Target, a toxin from Hyphomicrobiales: MDIRWSDEKNDLLKLKFGFGFERIIIALSDGKLLSDRHHVNEERYPHQRQLIIEIEAYAFVVPYVETEDGIFLKTFFPSRKATRDYLKGEAP

Starting binder, a nanobody (VHH) numbered sequentially along its chain: QVQLQESGGGLVQAGGSLRLSCAASGSSISGLWAGWYRQAPGKQREFVAISYRRITQYAGSVKGRFTISRDNAKNTVYLQMNSLEPEDTAVYYCNVLRDSTHYWGQGTQVTVSA

Structure prediction before any mutation:
Amino acid sequence: MDIRWSDEKNDLLKLKFGFGFERIIIALSDGKLLSDRHHVNEERYPHQRQLIIEIEAYAFVVPYVETEDGIFLKTFFPSRKATRDYLKGEAP
Amino acid sequence: QVQLQESGGGLVQAGGSLRLSCAASGSSISGLWAGWYRQAPGKQREFVAISYRRITQYAGSVKGRFTISRDNAKNTVYLQMNSLEPEDTAVYYCNVLRDSTHYWGQGTQVTVSA
Repeated sequence: MDIRWSDEKNDLLKLKFGFGFERIIIALSDGKLLSDRHHVNEERYPHQRQLIIEIEAYAFVVPYVETEDGIFLKTFFPSRKATRDYLKGEAP
Repeated sequence: QVQLQESGGGLVQAGGSLRLSCAASGSSISGLWAGWYRQAPGKQREFVAISYRRITQYAGSVKGRFTISRDNAKNTVYLQMNSLEPEDTAVYYCNVLRDSTHYWGQGTQVTVSA
């Protein structure tokens, strides 16, 4: 059982953000899980869910799918809306 | 609306073991993130462990000594604490995440004497 991801995607995320999925694992181990919700487009992605994770006072959306023994993280991105909704970041 | 009740705390000598239980009611915790936090006097609440299905994650200070587990039939989450140290002394709180709301129990005191 584990949390897995694509190594190729992880390399791309590291180039883009300066960190990869490993930072999500650290955030989980720091108690920074804010939400676990259905994907906003349930019709197109009925089996995907989203973790909302706090990293350095900003919220990241982490789409994932369940596997037989764990979860597979698809990507992550910062969200202004999630930061506002969960962390009192910015007003709408 | 989830209600959580912790039990199993107490006084134990260093090196000893305790098993905490968190009974949930009002909703099934199967398929939900559930975990344990603790708060020592004068300190902020800190993360201990979290579980989702068969996924577990632990704070670095307890990894290898503590084990989180579940019994879905009893709607209960456990924390097995081995090799206890005085710095593990704290009130231990159960937490369940349902939708976007974290639910908390009232806590159970664990005291580890030298």

The site on the target combined a helical stretch (I25, L28 to D30), strand residues (L34 to H38, R49, L51, E66, I71) and an acidic loop (T67 to G70), with I3, L33 and Y86 also contributing. The starting binder met it with all three CDRs and framework residue F47. Nothing here was measured: every structure and effect came from a prediction model. Each mutant was compared with the parent, meaning the best design up to that point.

## Mutant 1: I50F

I50F, applied to the starting binder, yielded a far looser predicted binder. In CDR2, I50 had only grazed target L28 and L33, and with phenylalanine there the model could not place the binder reliably. The ring may have been too bulky for the space beside these leucines. The change was dropped.

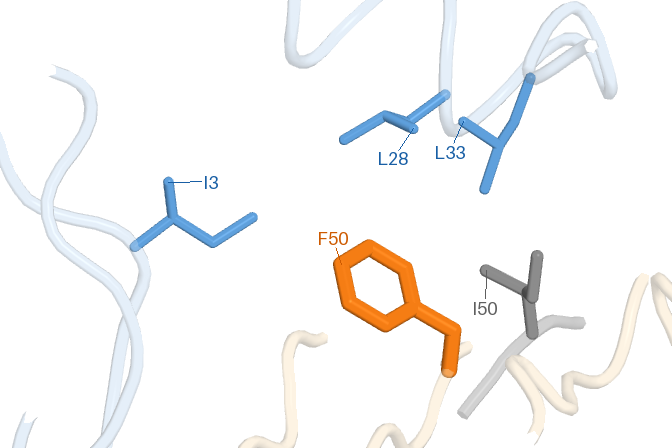
I50F near target I3, L28 and L33, with the old side chain in gray, the new one in orange and target residues in blue. Each close-up shows one of several predicted models, with close polar atoms joined by dashes; some don't hold up in repeat predictions, and the text doesn't count them.

## Mutant 2: L97T

Introducing L97T sharply decreased the predicted affinity. L97, in CDR3, had rested against target L33 and S35, whereas the mutant had no dependable bound arrangement. Threonine is shorter and more polar, and probably could not supply the same nonpolar cover. Leucine stayed.

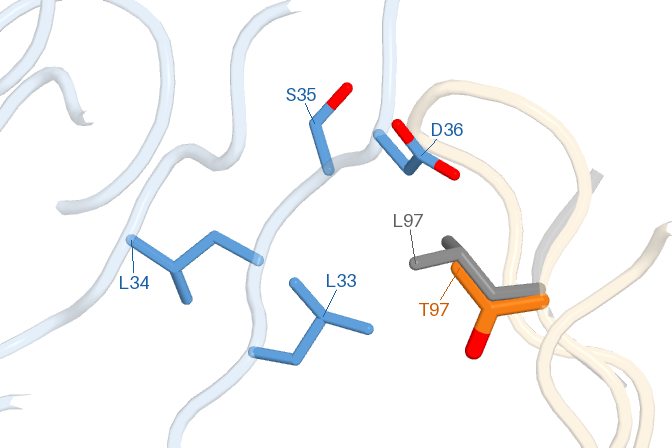
L97T beside target L33, L34, S35 and D36.

## Mutant 3: L97F

With L97F, predicted binding went down. Phenylalanine still lay against target L33 and S35, but the surroundings shifted. Binder W33 lost its packing on target L28, and binder S100 lost its hydrogen bond to target S35 and its packing on Y86. Binder R53 gained a hydrogen bond to the target T67 backbone, while binder R98 came close to the like-charged target R49. The larger ring apparently fitted only by disturbing its neighbors, and it was not kept.

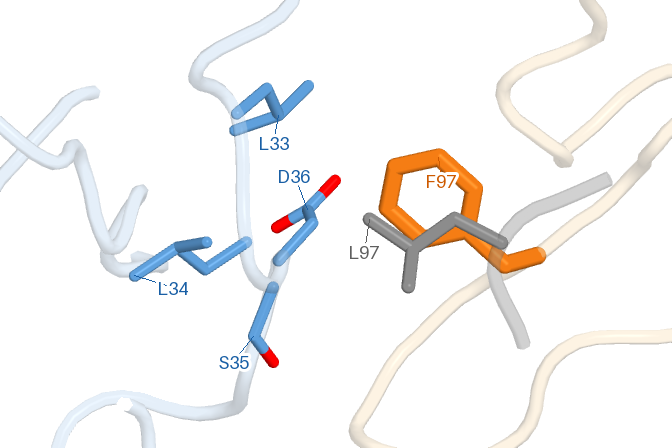
L97F beside target L33, L34, S35 and D36.

## Mutant 4: D99E+S100D

Modelled engagement of the target by the D99E+S100D mutant intensified. At CDR3 position 99, glutamate kept the backbone hydrogen bond to target S35, and added backbone pairing with target D36 and a salt bridge to R49. Its extra methylene plausibly brought the carboxylate within reach of the arginine. Binder D100, like the serine before it, hydrogen-bonded to target S35 and Y86 and leaned on the tyrosine. The new contacts were at 99, but neither change was tested alone, so the credit belonged to the pair. This mutant became the parent.

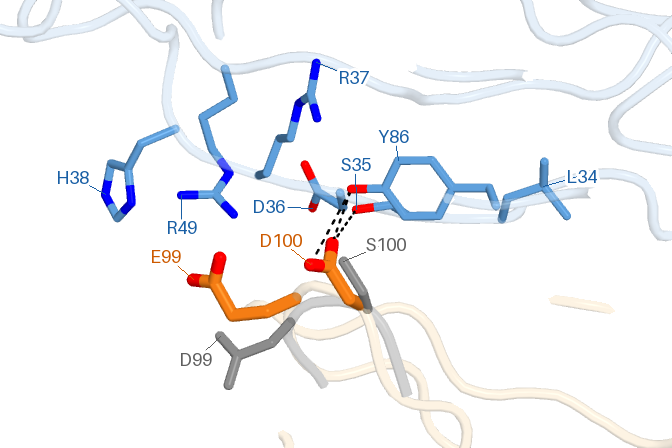
D99E+S100D with target S35, D36, R49 and Y86.

## Mutant 5: E99R+D100E

E99R+D100E gave a looser binder in the prediction. Arginine at 99 held no stable contact, giving up the backbone bonds to target S35 and D36 and the salt bridge to R49, which would be expected to repel it. Binder E100 kept the hydrogen bond to target Y86 and lay against R37, but no longer bonded to S35. Binder H102 gained a hydrogen bond to the target L34 backbone, while binder L97 lost contact with that residue. Either change could have contributed to the decline, and neither was kept.

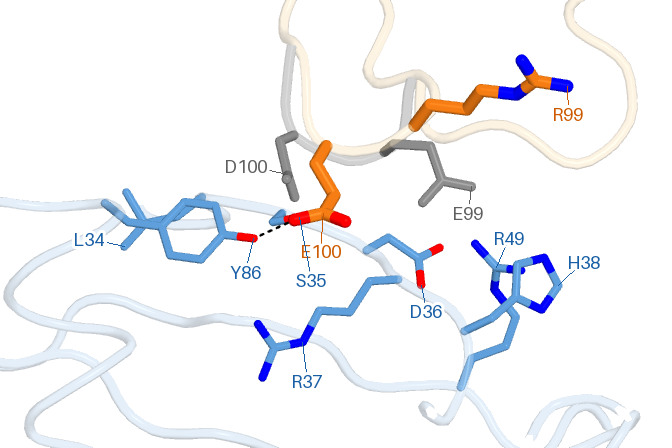
E99R+D100E with target S35, D36, R37, R49 and Y86.

## Mutant 6: L97G

Introducing L97G greatly decreased the computed affinity. In the parent, the leucine covered target L33, L34 and S35; with glycine, no credible complex emerged. Together with threonine and phenylalanine, this suggested that the position needed a nonpolar side chain of about leucine's size and shape. The parent stood.

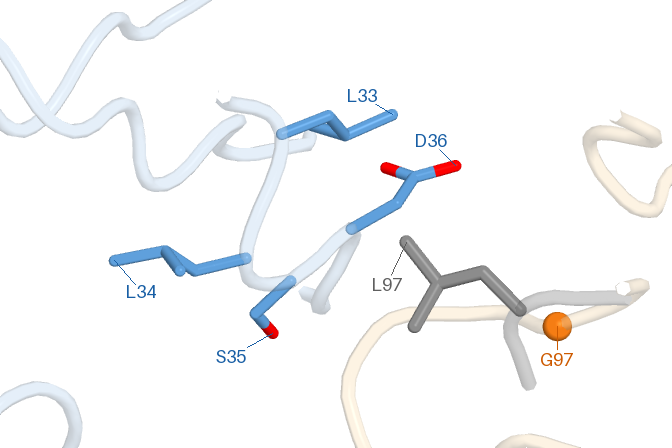
L97G, laid onto the parent's pose, beside target L33, L34, S35 and D36.

## Mutant 7: R53T

With R53T, predicted binding stayed about where it was. In CDR2, R53 had lain against target E66 and formed a salt bridge with it, while threonine only brushed E66 and G70. The arginine's contribution therefore seemed small, perhaps because the cost of ordering and desolvating it offset the attraction. The change was not carried forward.

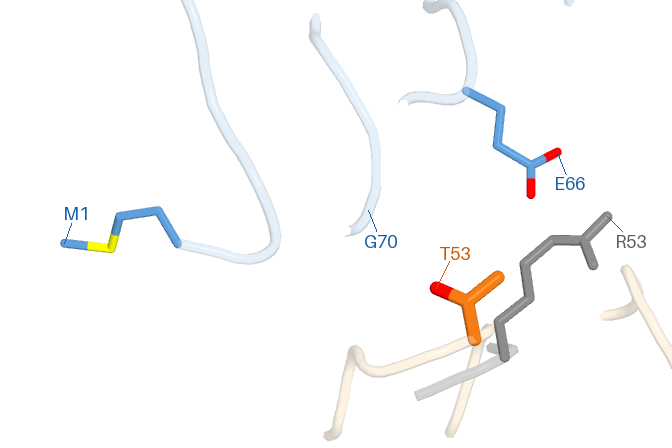
R53T near target M1, E66 and G70.

## Mutant 8: I50D+D100P

Predicted engagement by the I50D+D100P mutant waned severely, and the model settled on no reliable pose. Aspartate put a charge where binder I50 had lightly touched target L28 and L33. Proline constrained the CDR3 backbone and removed the side chain that had hydrogen-bonded to target S35 and Y86. Either could have done the damage, and both were discarded.

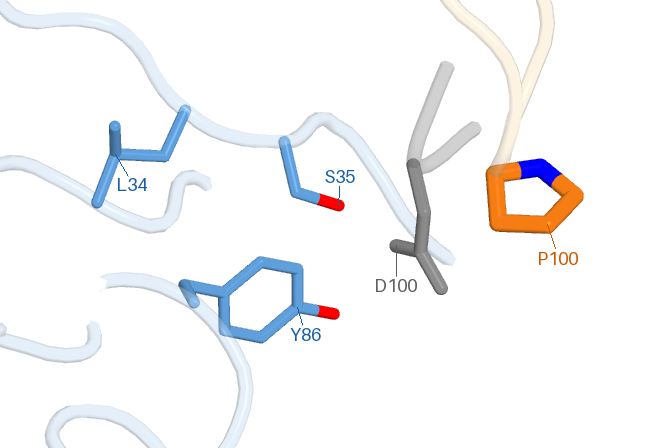
D100P, laid onto the parent's pose, near target L34, S35 and Y86.

## Mutant 9: R53K

R53K yielded a tighter predicted binder. Lysine retained the salt bridge to target E66 without the arginine's packing against it, and elsewhere binder Q57 settled against target L28. These contacts did not clearly explain the gain, particularly as threonine had lost the salt bridge at no evident cost. The slimmer lysine may simply have fitted better beside the acidic loop. This mutant became the parent.

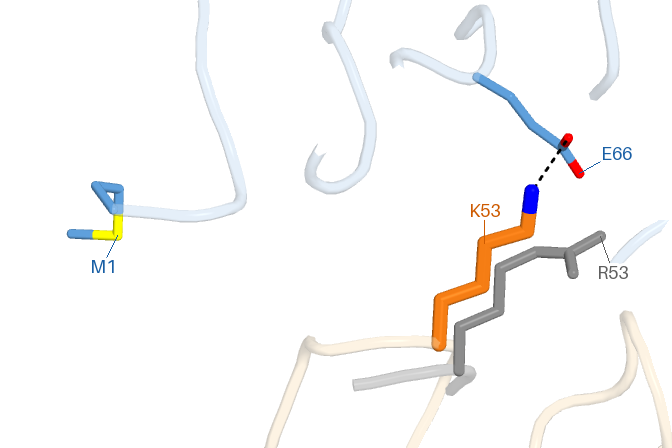
R53K near target M1 and E66.

## Mutant 10: Y52F

Introducing Y52F increased the predicted affinity. The CDR2 tyrosine had hydrogen-bonded to target E66 and packed against I71. Phenylalanine gave up the bond and packed against both residues. The ring appeared to be the useful part, and the hydroxyl may not have repaid the cost of leaving water. Y52F was carried into the new parent.

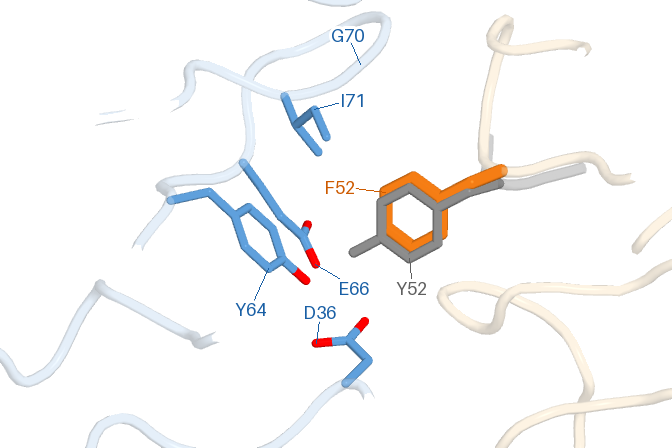
Y52F among target D36, Y64, E66, G70 and I71.

## Mutant 11: Y58H

After Y58H, computed binding held roughly steady. Tyrosine and histidine alike made only glancing contact with target S29, so this CDR2 side chain probably lay outside the working interface. The parent was retained.

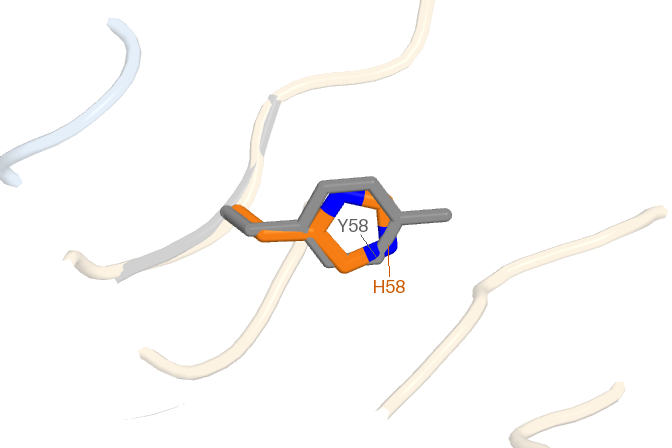
Y58H, with no target residue close enough to be drawn.

## Mutant 12: Y58Q+D100G

Modelled engagement by the Y58Q+D100G mutant weakened. Glutamine at 58 remained as marginal to target S29 as tyrosine had been. Glycine at 100 lost the side-chain contacts with target S35 and Y86, and its backbone paired with target D36 instead. Binder E99 lost its backbone bonds to S35 and D36, and binder L97 shifted from target L34 to D36. This rearrangement of CDR3 made D100G the likelier cause, although it was not tested alone. Neither change was kept.

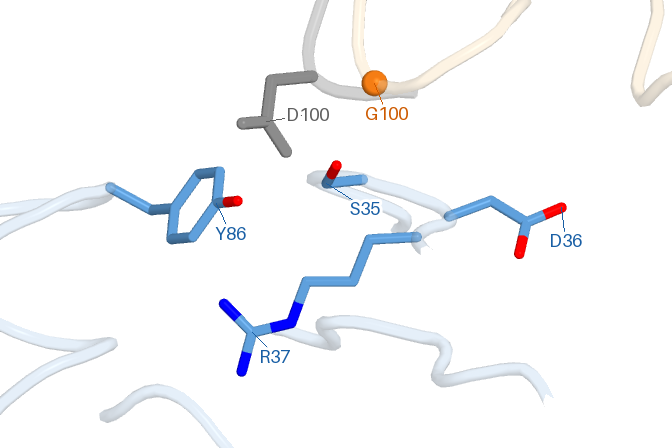
D100G near target S35, D36, R37 and Y86.

## Mutant 13: Q57I

Q57I produced a binder predicted to be about equivalent to the parent. In CDR2, the glutamine's hydrogen bond to target S29 gave way to isoleucine packing against L28 and S29, while binder W33 lost its contact with target L28. The gains and losses seemed to cancel on this helix. Glutamine stayed.

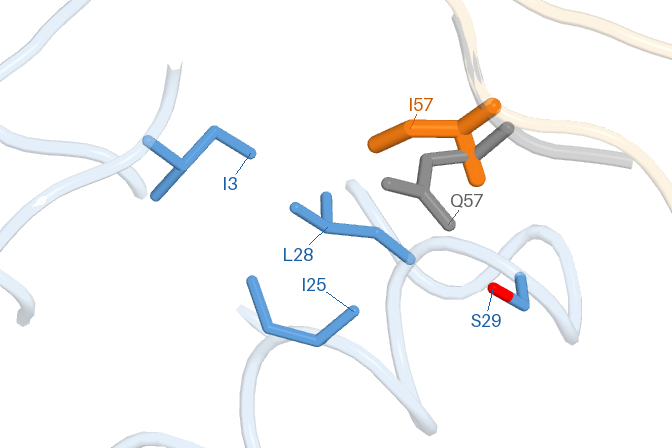
Q57I near target I3, I25, L28 and S29.

## Mutant 14: F52I

Introducing F52I cut the predicted affinity steeply. Phenylalanine had packed against target E66 and I71, but isoleucine only skimmed D36. Binder W33 also lost target I71, and binder K53 lost its hydrogen bond to the target T67 backbone and its packing on D69. Since tyrosine and phenylalanine had both reached I71, the position seemed to need the length and flat face of a ring, beyond mere hydrophobicity. The change was dropped.

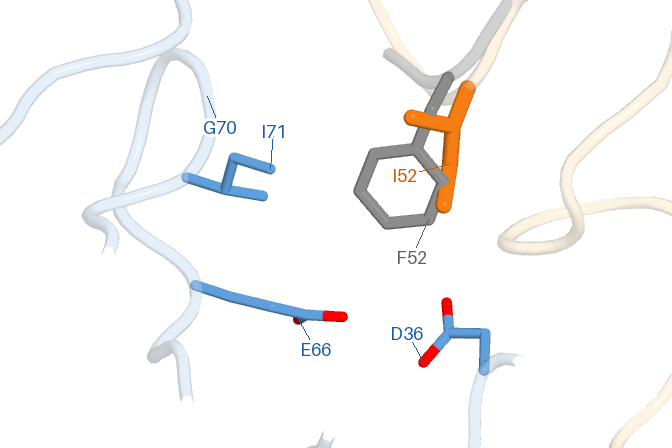
F52I among target D36, E66, G70 and I71.

## Mutant 15: R54W

With R54W, predicted binding fell a long way. In CDR2, R54 had held target D69 through a salt bridge, backbone pairing and packing. Tryptophan kept only the packing, and binder K53 lost contact with target D69 and G70. A bulky neutral ring was probably a poor partner for this acidic loop. Arginine was retained.

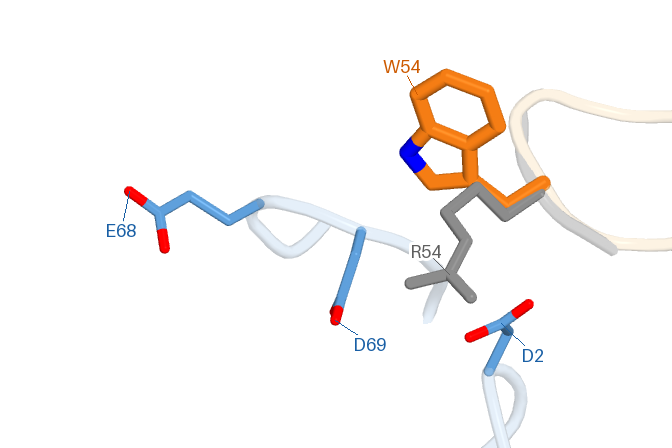
R54W near target D2, E68 and D69.

## Mutant 16: W33I

Computed engagement by the W33I mutant dropped drastically. In CDR1, W33 had packed against target L28, L33, D36, L51 and I71 and hydrogen-bonded to D36. With isoleucine, the model found no trustworthy placement. The smaller side chain presumably could not span this largely nonpolar patch, and it had no donor for the aspartate. Tryptophan stayed.

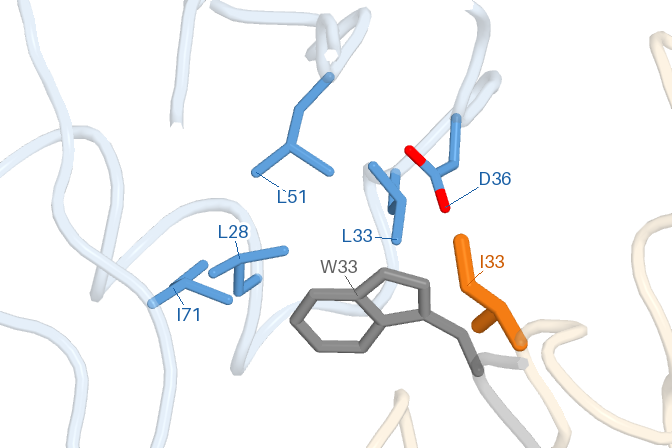
W33I among target L28, L33, D36, L51 and I71.

## Mutant 17: E99Q+H102Y

E99Q+H102Y yielded a binder on a par with the parent in the prediction. Glutamine at 99 preserved the backbone bonds to target S35 and D36 but lost the salt bridge to R49. In place of CDR3 H102, tyrosine kept the hydrogen bond to the target L33 backbone and lost the one to L34. Binder Y37 gained a bond to the target G31 backbone, and binder L97 lost contact with target L34. Either the salt bridge mattered little or the other shifts compensated for it. The pair was not adopted.

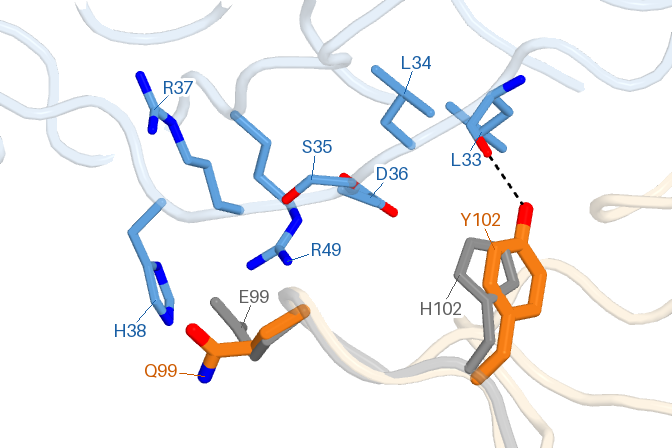
E99Q+H102Y along target L33 to H38 and near R49.

## The best design

The best design was mutant 10, carrying Y52F+R53K+D99E+S100D. It was predicted to bind far better than the starting nanobody, with a confidently modelled interface.

Final binder: QVQLQESGGGLVQAGGSLRLSCAASGSSISGLWAGWYRQAPGKQREFVAISFKRITQYAGSVKGRFTISRDNAKNTVYLQMNSLEPEDTAVYYCNVLREDTHYWGQGTQVTVSA

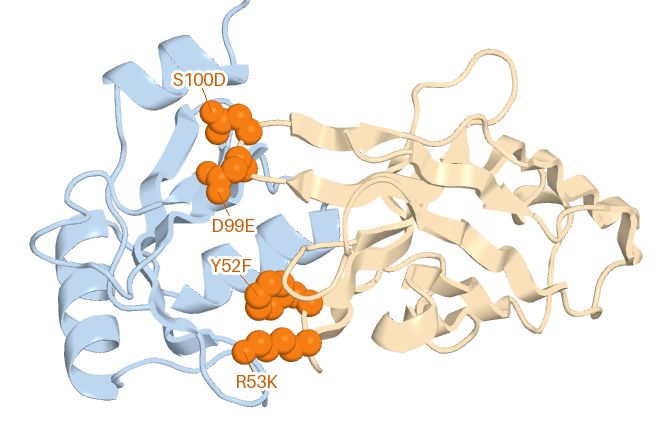
The whole final complex, with the target in pale blue, the binder in pale orange and the side chains that differ from the start as orange spheres.

## What the predictions favored

The predictions favored a closely fitted nonpolar core: tryptophan at binder position 33 over target L28, L33, L51 and I71, with a hydrogen bond to D36; phenylalanine at 52 against target E66 and I71; leucine at 97 over target L33 to S35; and isoleucine left in place at 50. Binder F47 and I55 added packing but were never varied.

Around that core, the model preferred lysine at binder 53 and arginine at 54, facing target E66 and D69. In CDR3 it favored glutamate at 99 together with aspartate at 100, pairing the backbone with target S35 and D36 and giving S35 and Y86 a short polar partner. The salt bridge to target R49 was not shown to be essential. Binder positions 57 and 58 tolerated isoleucine and histidine, respectively, without gain.

The changes to avoid, by these predictions, were isoleucine in place of the rings at binder 33 or 52, phenylalanine at 50, tryptophan at 54, and a smaller or bulkier residue at 97. Aspartate at 50, arginine at 99, and glutamate, glycine or proline at 100 were also suspect, though each was tested only alongside another change.